A phenylalanine on one of the target's helices, two residues past a histidine, offers a binder a broad aromatic face to rest against. The target is a Cyanophyceae protein containing an IS21-like transposase C-terminal domain, and its partner is a 68-residue minibinder.

Target sequence: MDYHIEVERHYYSVPYWYARRQVSVKVSEQLVEVFYEHQRIAAHPRSQVPHRHSTLADHMPPEHWAYKSQSKDKFLAWAAQTGPQTRRQVEAIFASKPYEEQAFRTLKGLQSLSTRYGQGRLEEACKRANALSMVGYRRLKAILKHHFDDIPVLVELPEPQPIDHDNVRGAAYYH

Starting binder: DDDDDVVEARIVLSRDENGIPEILSIYFRDSDGDQFRLRFEFVGPGSRRIRLIAIDFLNDDDDDDYDQ

Backbone model:
């Protein structure tokens, strides 16, 4: 059932038909490569993030495809209930990760922000983030915390006060 | 929880080669030590209107923190 190997506390997928087979692993500076009987069967970018999975869809059993699609669909449906800007942010988060499973933790963070600040505030924060090409939990949290979503996109600066010349007798008048 | 916990702030006005205001930057740091820069551009020469064009994280890394 587990079509992953563990290297340095990180899990890397192999094609599921090699599960429970003895494989060899080569770790280089930037790659993790997996071999079966001298043939390379998987290659992944080396990750230093512990307790995470690097899972290629082509390695999954077909029944796991339905499960993974269902999890992504649930996040997208949740986002659509909040609003179109939130959905766009969720799509950007999925696109920003090399593996979709790595997005789920970030998206749980967005759900936490929705609970804390409310759906309306989250949608406005996502609107601002999308307009400025900001992606992810830390950026959205900062927008919500500091009310950056309340800043108008277009601001008119106040006129300078004409202290020097508007009323020459003003200083003598206000004694 | 502290929407108003700004510890320090400053405003910087940048001008083009002709001395015309071009970018207004507002720097601030909150009580958690996070540093931000809001950048606005002037919409035209002599205009008093500015447009928000960026919210920069100055002490930020390139990771999304909730992943951790």
């Amino acid at each position: 059932m587990d079509y992953h190997i563990e290297v340095e506390r990180h899990y890397y997928s192999v094609p599921y038909w090699y599960a429970r087979r003895q494989v060899s692993v080569k770790v280089s500076e930037q790659l993790v490569e997996v071999f079966y009987e001298h043939q390379r069967i998987a290659a992944h970018p080396r990750s230093q993030v512990p307790h995470r999975h690097s899972t290629l869809a082509d390695h999954m059993p077909p029944e796991h495809w339905a499960y993974k699609s269902q999890s992504k669909d649930k996040f997208l449906a949740w986002a659509a209930q909040t609003g179109p800007q939130t959905r766009r942010q969720v799509e950007a988060i999925f696109a920003s990760k090399p593996y979709e499973e790595q997005a789920f933790r970030t998206l749980k963070g967005l759900q936490s922000l929705s609970t804390r600040y409310g759906q309306g505030r989250l949608e406005e924060a996502c609107k601002r983030a999308n307009a400025l090409s900001m992606v992810g939990y830390r950026r959205l949290k900062a927008i919500l915390k500091h009310h950056f979503d309340d800043i108008p996109v277009l601001v008119e600066l106040p006129e300078p006060q004409p202290i020097d010349h508007d009323n020459v007798r003003g200083a003598a008048y206000y004694h | 929880d502290d929407d108003d916990d700004v510890v320090e702030a400053r405003i910087v006005l940048s001008r083009d080669e002709n001395g015309i205001p071009e970018i207004l930057s507002i720097y601030f740091r909150d009580s958690d030590g996070d540093q931000f820069r809001l950048r606005f551009e002037f919409v035209g020469p002599g205009s008093r209107r500015i447009r928000l064009i960026a919210i920069d994280f100055l002490n930020d890394d390139d990771d999304d923190d909730y992943d951790q």

Structures and outcomes alike are computed, not measured: each effect comes from comparing modelled interfaces. Edited residues are the binder's, and the residues they touch are the target's. Each variant is built on the baseline, the best design so far, and compared with it.

## Variant 1

Phenylalanine 28 to leucine replaces a ring lying on His146 and Phe148; arginine 49 to threonine shortens a side chain on Leu154 and Glu156. Predicted affinity increases, and both edits enter the baseline. Leu28 keeps only Phe148, and Thr49 only Leu154. Threonine suits strands and may steady this one, though either edit could be responsible.

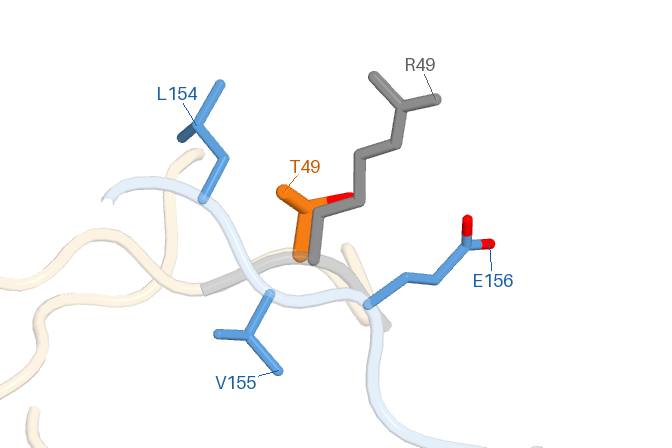
Arginine 49 to threonine beside Leu154 and Glu156, with the old side chain gray, the new one orange and target residues blue. Dashes in these pictures mark polar contacts in a single prediction; the text follows the consensus of the predictions, so the two can differ.

## Variant 2

Aspartate 4 to alanine, against Lys145, accompanies phenylalanine 36 to tyrosine, against Ala142, His146 and Phe148. Predicted binding is unchanged, so the baseline stays. Both new residues keep these neighbours, suggesting room for the added hydroxyl.

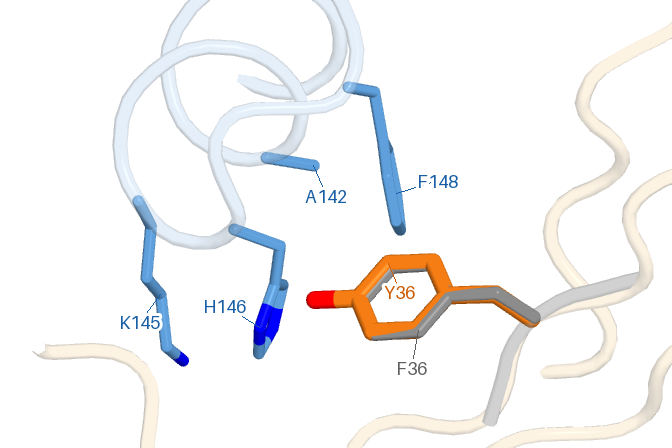
Phenylalanine 36 to tyrosine among Ala142, His146 and Phe148.

## Variant 3

Phenylalanine 40 to aspartate puts a charge where a ring meets Ile151; phenylalanine 57 to histidine alters a contact with Arg138, Arg139 and Ala142. The variant is far less likely to bind, by the model, and is dropped. No reliable pose emerges. Polar groups may be costly where nonpolar rings were packed.

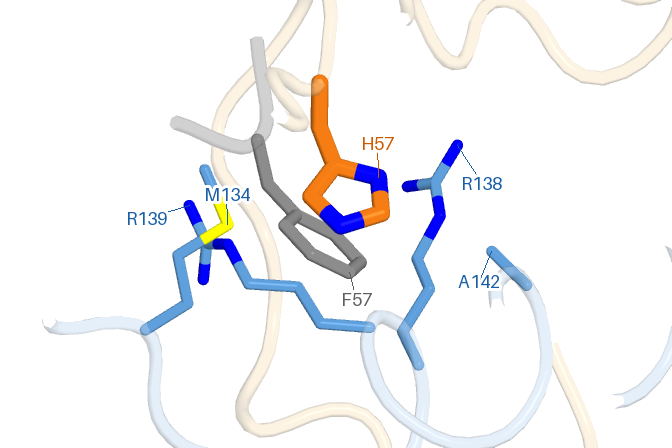
Phenylalanine 57 to histidine near Arg138, Arg139 and Ala142.

## Variant 4

Arginine 48 to lysine changes a residue that hydrogen-bonds to the Leu157 backbone and touches Glu159. Isoleucine 55 to valine trims a contact with Leu132, Met134 and Phe148. Predicted affinity decreases sharply, and neither edit is kept. Lys48 forms a salt bridge with Glu159 but loses the side-chain bond to Leu157, while Val55 falls short of Leu132. Either loss may matter.

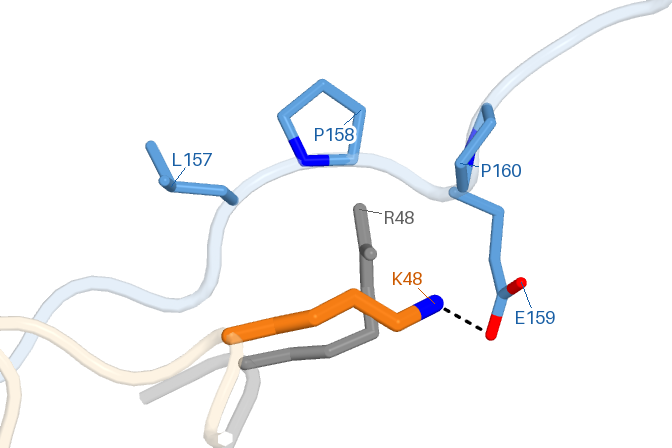
Arginine 48 to lysine beside Leu157 and Glu159.

## Variant 5

Serine 14 to threonine involves no steady target contact, whereas phenylalanine 57 to leucine lies against Arg138, Arg139 and Ala142. Predicted binding is improved, making this the baseline. Thr14 remains off the interface, and Leu57 rests on both arginines. Leucine may fit their aliphatic stems better, but no added contact explains the gain.

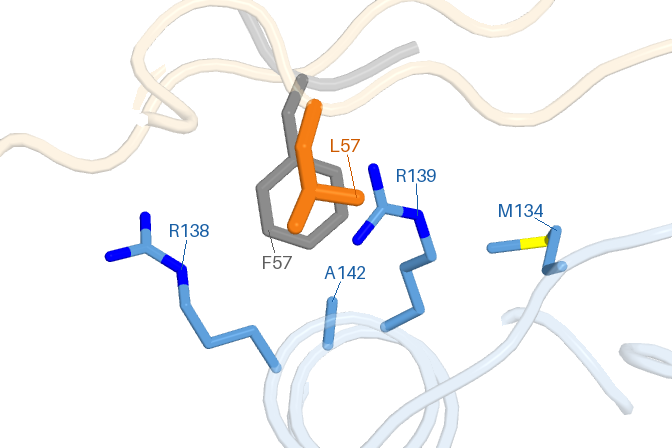
Phenylalanine 57 to leucine near Arg138, Arg139 and Ala142.

## Variant 6

Phenylalanine 40 to methionine changes the Ile151 contact. Aspartate 64 to phenylalanine replaces a residue that touches Gly136 and hydrogen-bonds to Thr106 and the backbone of Tyr137 and Arg138. The pair is predicted to impair binding and is discarded. Met40 only grazes Ile151, and Phe64 loses the hydrogen bonds. Looser packing at position 40 is one plausible cause.

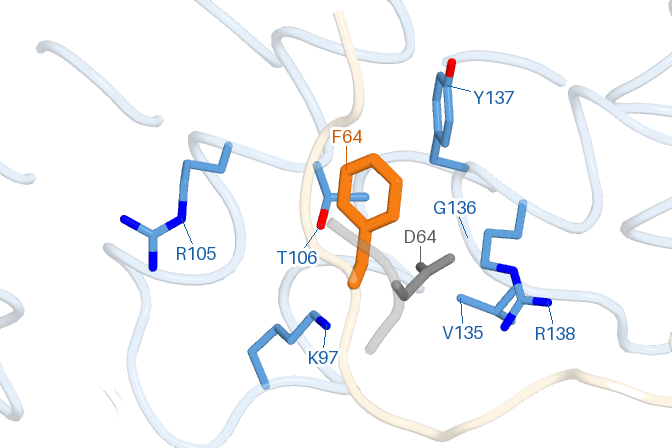
Aspartate 64 to phenylalanine near Thr106, Gly136, Tyr137 and Arg138.

## Variant 7

Aspartate 4 to alanine removes a salt bridge with Lys145; isoleucine 50 to valine shortens a side chain on Val155 and Leu157. Predicted affinity holds level, and the baseline stands. Ala4 makes only glancing contact, while Val50 keeps both neighbours and its backbone bond to Val155. The salt bridge and extra methyl group both appear dispensable.

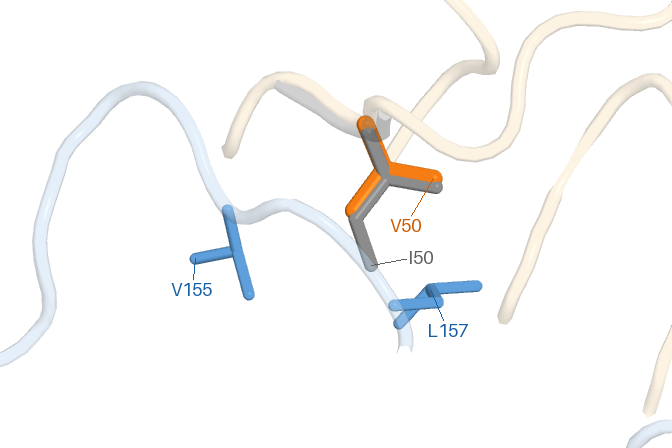
Isoleucine 50 to valine against Val155 and Leu157.

## Variant 8

Isoleucine 50 to tryptophan enlarges the residue on Val155 and Leu157, and aspartate 62 to leucine alters a loop position without a steady partner. Predicted binding is reduced; both edits are left behind. Leu62 reaches Arg138, but Trp50 stops packing on Val155 and the binder's Phe42 loses Leu157. The indole may be too bulky here.

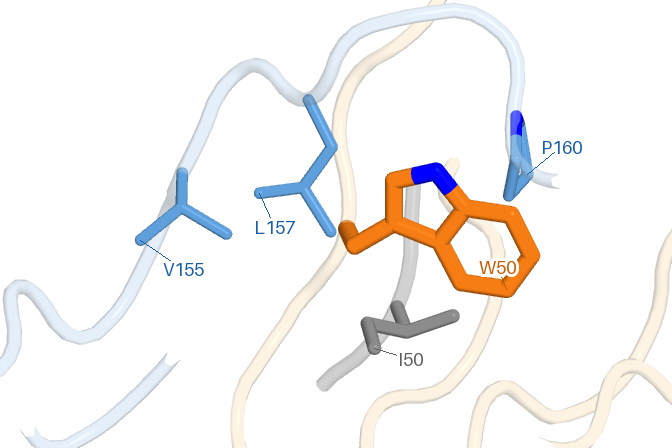
Isoleucine 50 to tryptophan near Val155 and Leu157.

## Variant 9

Aspartate 60 to asparagine neutralises a partner of Arg138, while aspartate 64 to glutamate lengthens the residue bonded to Thr106, Tyr137 and Arg138. The model finds binding about equally likely, so the baseline remains. Asn60 has no lasting contact, and Glu64 merely brushes Arg138. These loop interactions seem to contribute little, or to be easily replaced.

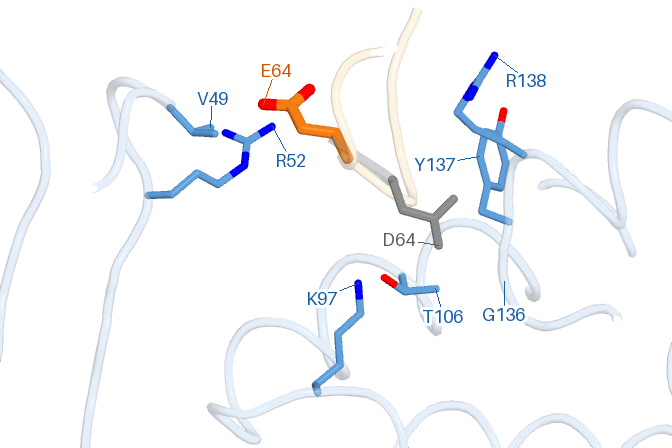
Aspartate 64 to glutamate near Thr106, Tyr137 and Arg138.

## Variant 10

Leucine 28 to asparagine acts at Phe148, and leucine 57 to valine at Arg138 and Arg139. Predicted affinity decreases greatly, and the variant is set aside. Asn28 leaves the ring, and Val57 touches only Arg139. Both edits probably give up useful nonpolar packing, in unknown shares.

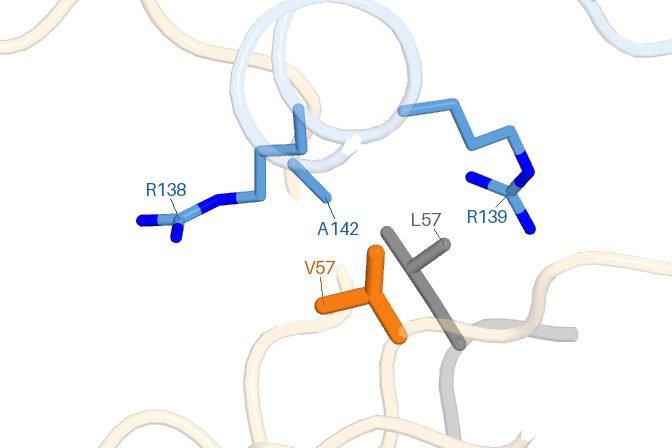
Leucine 57 to valine near Arg138 and Arg139.

## Variant 11

Aspartate 4 to alanine, at Lys145 and His146, joins valine 6 to isoleucine, at the edge of His146, and phenylalanine 36 to tyrosine, on Ala142, His146 and Phe148. Together they are predicted to improve binding, and all are carried forward. Ala4 loses its salt bridge, Ile6 packs on His146, and Tyr36 adds a hydrogen bond to that histidine. The other two edits were neutral together on an earlier baseline, which hints at Ile6 or the combination without isolating either.

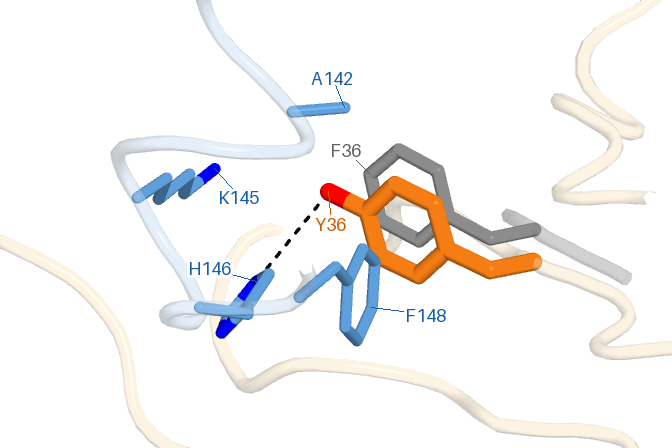
Phenylalanine 36 to tyrosine beside Ala142, His146 and Phe148.

## Variant 12

Isoleucine 50 to valine, on Val155 and Leu157, is paired with aspartate 63 to tyrosine, which skims Arg138. Predicted binding is essentially the same, and neither is adopted. Val50 again preserves its contacts, and Tyr63 finds no steady partner, so the interface probably changes little.

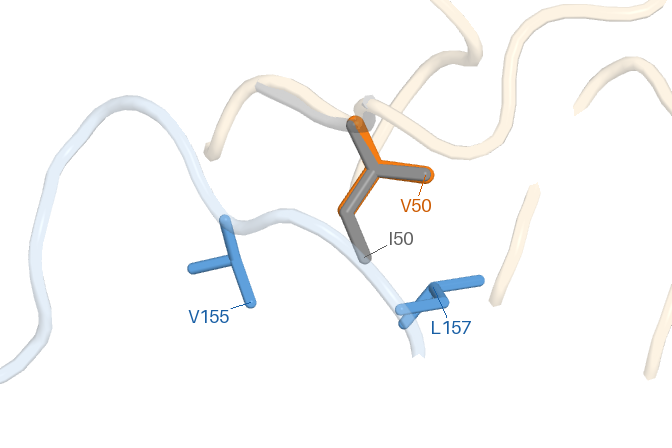
Isoleucine 50 to valine between Val155 and Leu157.

## Variant 13

The edits are arginine 51 to glutamine, on Leu154; leucine 52 to lysine, on Arg128 and Leu132 and backbone-bonded to Val153; and isoleucine 53 to methionine, just reaching Leu132. By the model, binding becomes much less likely, and the baseline is retained. Met53 gains Ile151, but Gln51 hardly meets Leu154 and Lys52 loses every steady contact. A positive charge near Arg128 may disrupt the strand pairing.

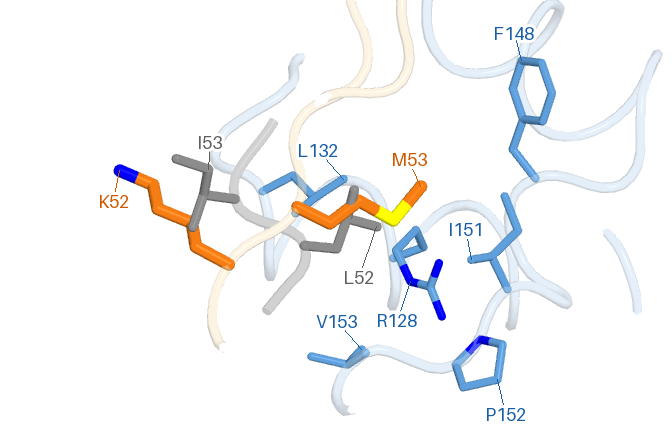
Leucine 52 to lysine and isoleucine 53 to methionine near Arg128, Leu132, Ile151 and Val153.

## Variant 14

Tyrosine 36 to tryptophan enlarges the ring on Ala142, His146 and Phe148; isoleucine 50 to methionine alters the contact with Val155 and Leu157. Predicted binding is strongly reduced, and the edits are dropped. Met50 keeps its neighbours, but Trp36 trades His146 and Phe148 for Arg139, and the binder's Asp30 and Asp34 lose their salt bridges with Lys145. An oversized ring is the likelier cause.

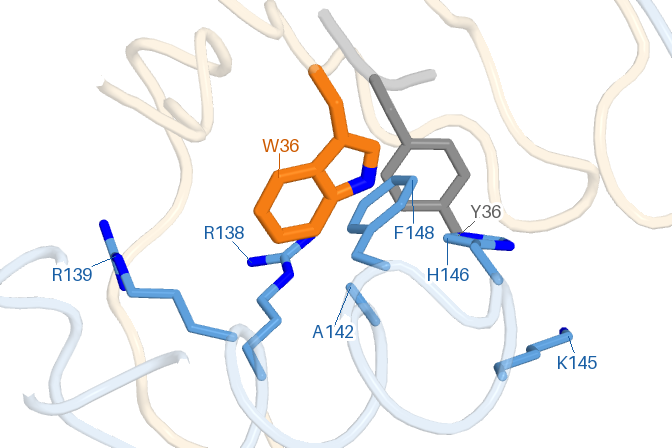
Tyrosine 36 to tryptophan near Arg139, Ala142, His146 and Phe148.

## Variant 15

Threonine 49 to arginine, on Leu154, and leucine 57 to phenylalanine, on Arg138, Arg139 and Ala142, restore two starting residues. Predicted affinity decreases, so both reversions are discarded. Arg49 regains Glu156, but the binder's Arg51 loses Leu154, and Phe57 lacks the Arg139 contact. This suggests that at least one of the smaller residues helps.

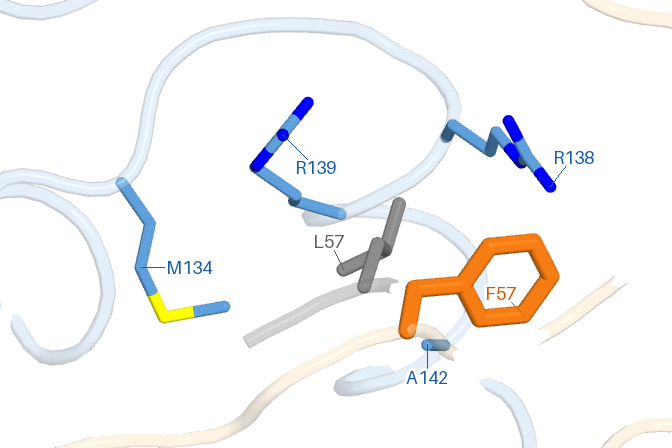
Leucine 57 to phenylalanine near Arg138, Arg139 and Ala142.

## Variant 16

Aspartate 5 to valine and aspartate 63 to tyrosine change loop residues that graze His146 and Arg138, respectively. Predicted binding is unchanged, as is the baseline. Both contacts stay faint, so these positions appear peripheral.

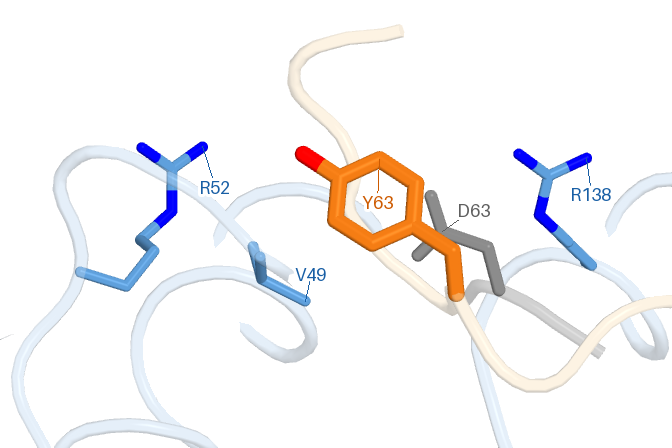
Aspartate 63 to tyrosine near the target's Arg138.

## What the target wants

The best design is variant 11, which also carries the edits of variants 1 and 5. Its modelled interface is confident, and its predicted binding is far better than the starting binder's.

Final binder: DDDADIVEARIVLTRDENGIPEILSIYLRDSDGDQYRLRFEFVGPGSRTIRLIAIDLLNDDDDDDYDQ

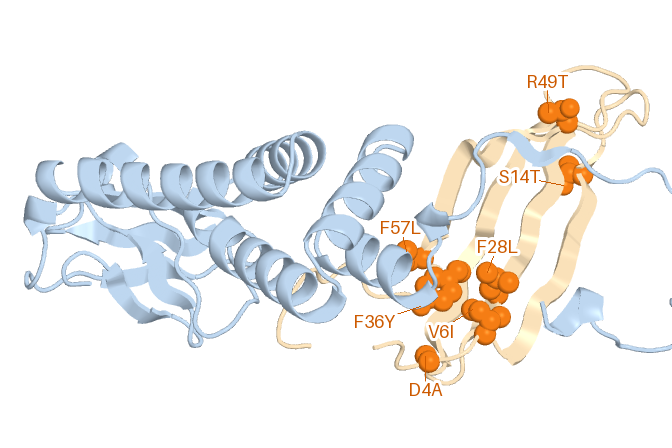
The final complex, with the target pale blue, the binder pale orange and side chains that differ from the start as orange spheres.

The predictions favor closely fitted nonpolar side chains around the target's Phe148 and His146: leucine at binder position 28, tyrosine or phenylalanine at 36, and isoleucine at 6 and 55. Nearby, they favor phenylalanine 40 on Ile151, leucine 57 against Arg138 and Arg139, and acidic residues facing Lys145.

A binder strand also pairs with the target's backbone from Val153 to Leu157. Here the predictions favor arginine at 48, threonine at 49, isoleucine or valine at 50, and leucine at 52. Loop positions 4, 5, 60 and 63 appear tolerant.

The changes to avoid are polar residues at 28, 40, 52 or 57, tryptophan at 36 or 50, and shortening to valine at 55 or 57. Because edits always came in groups, each of these preferences remains an inference.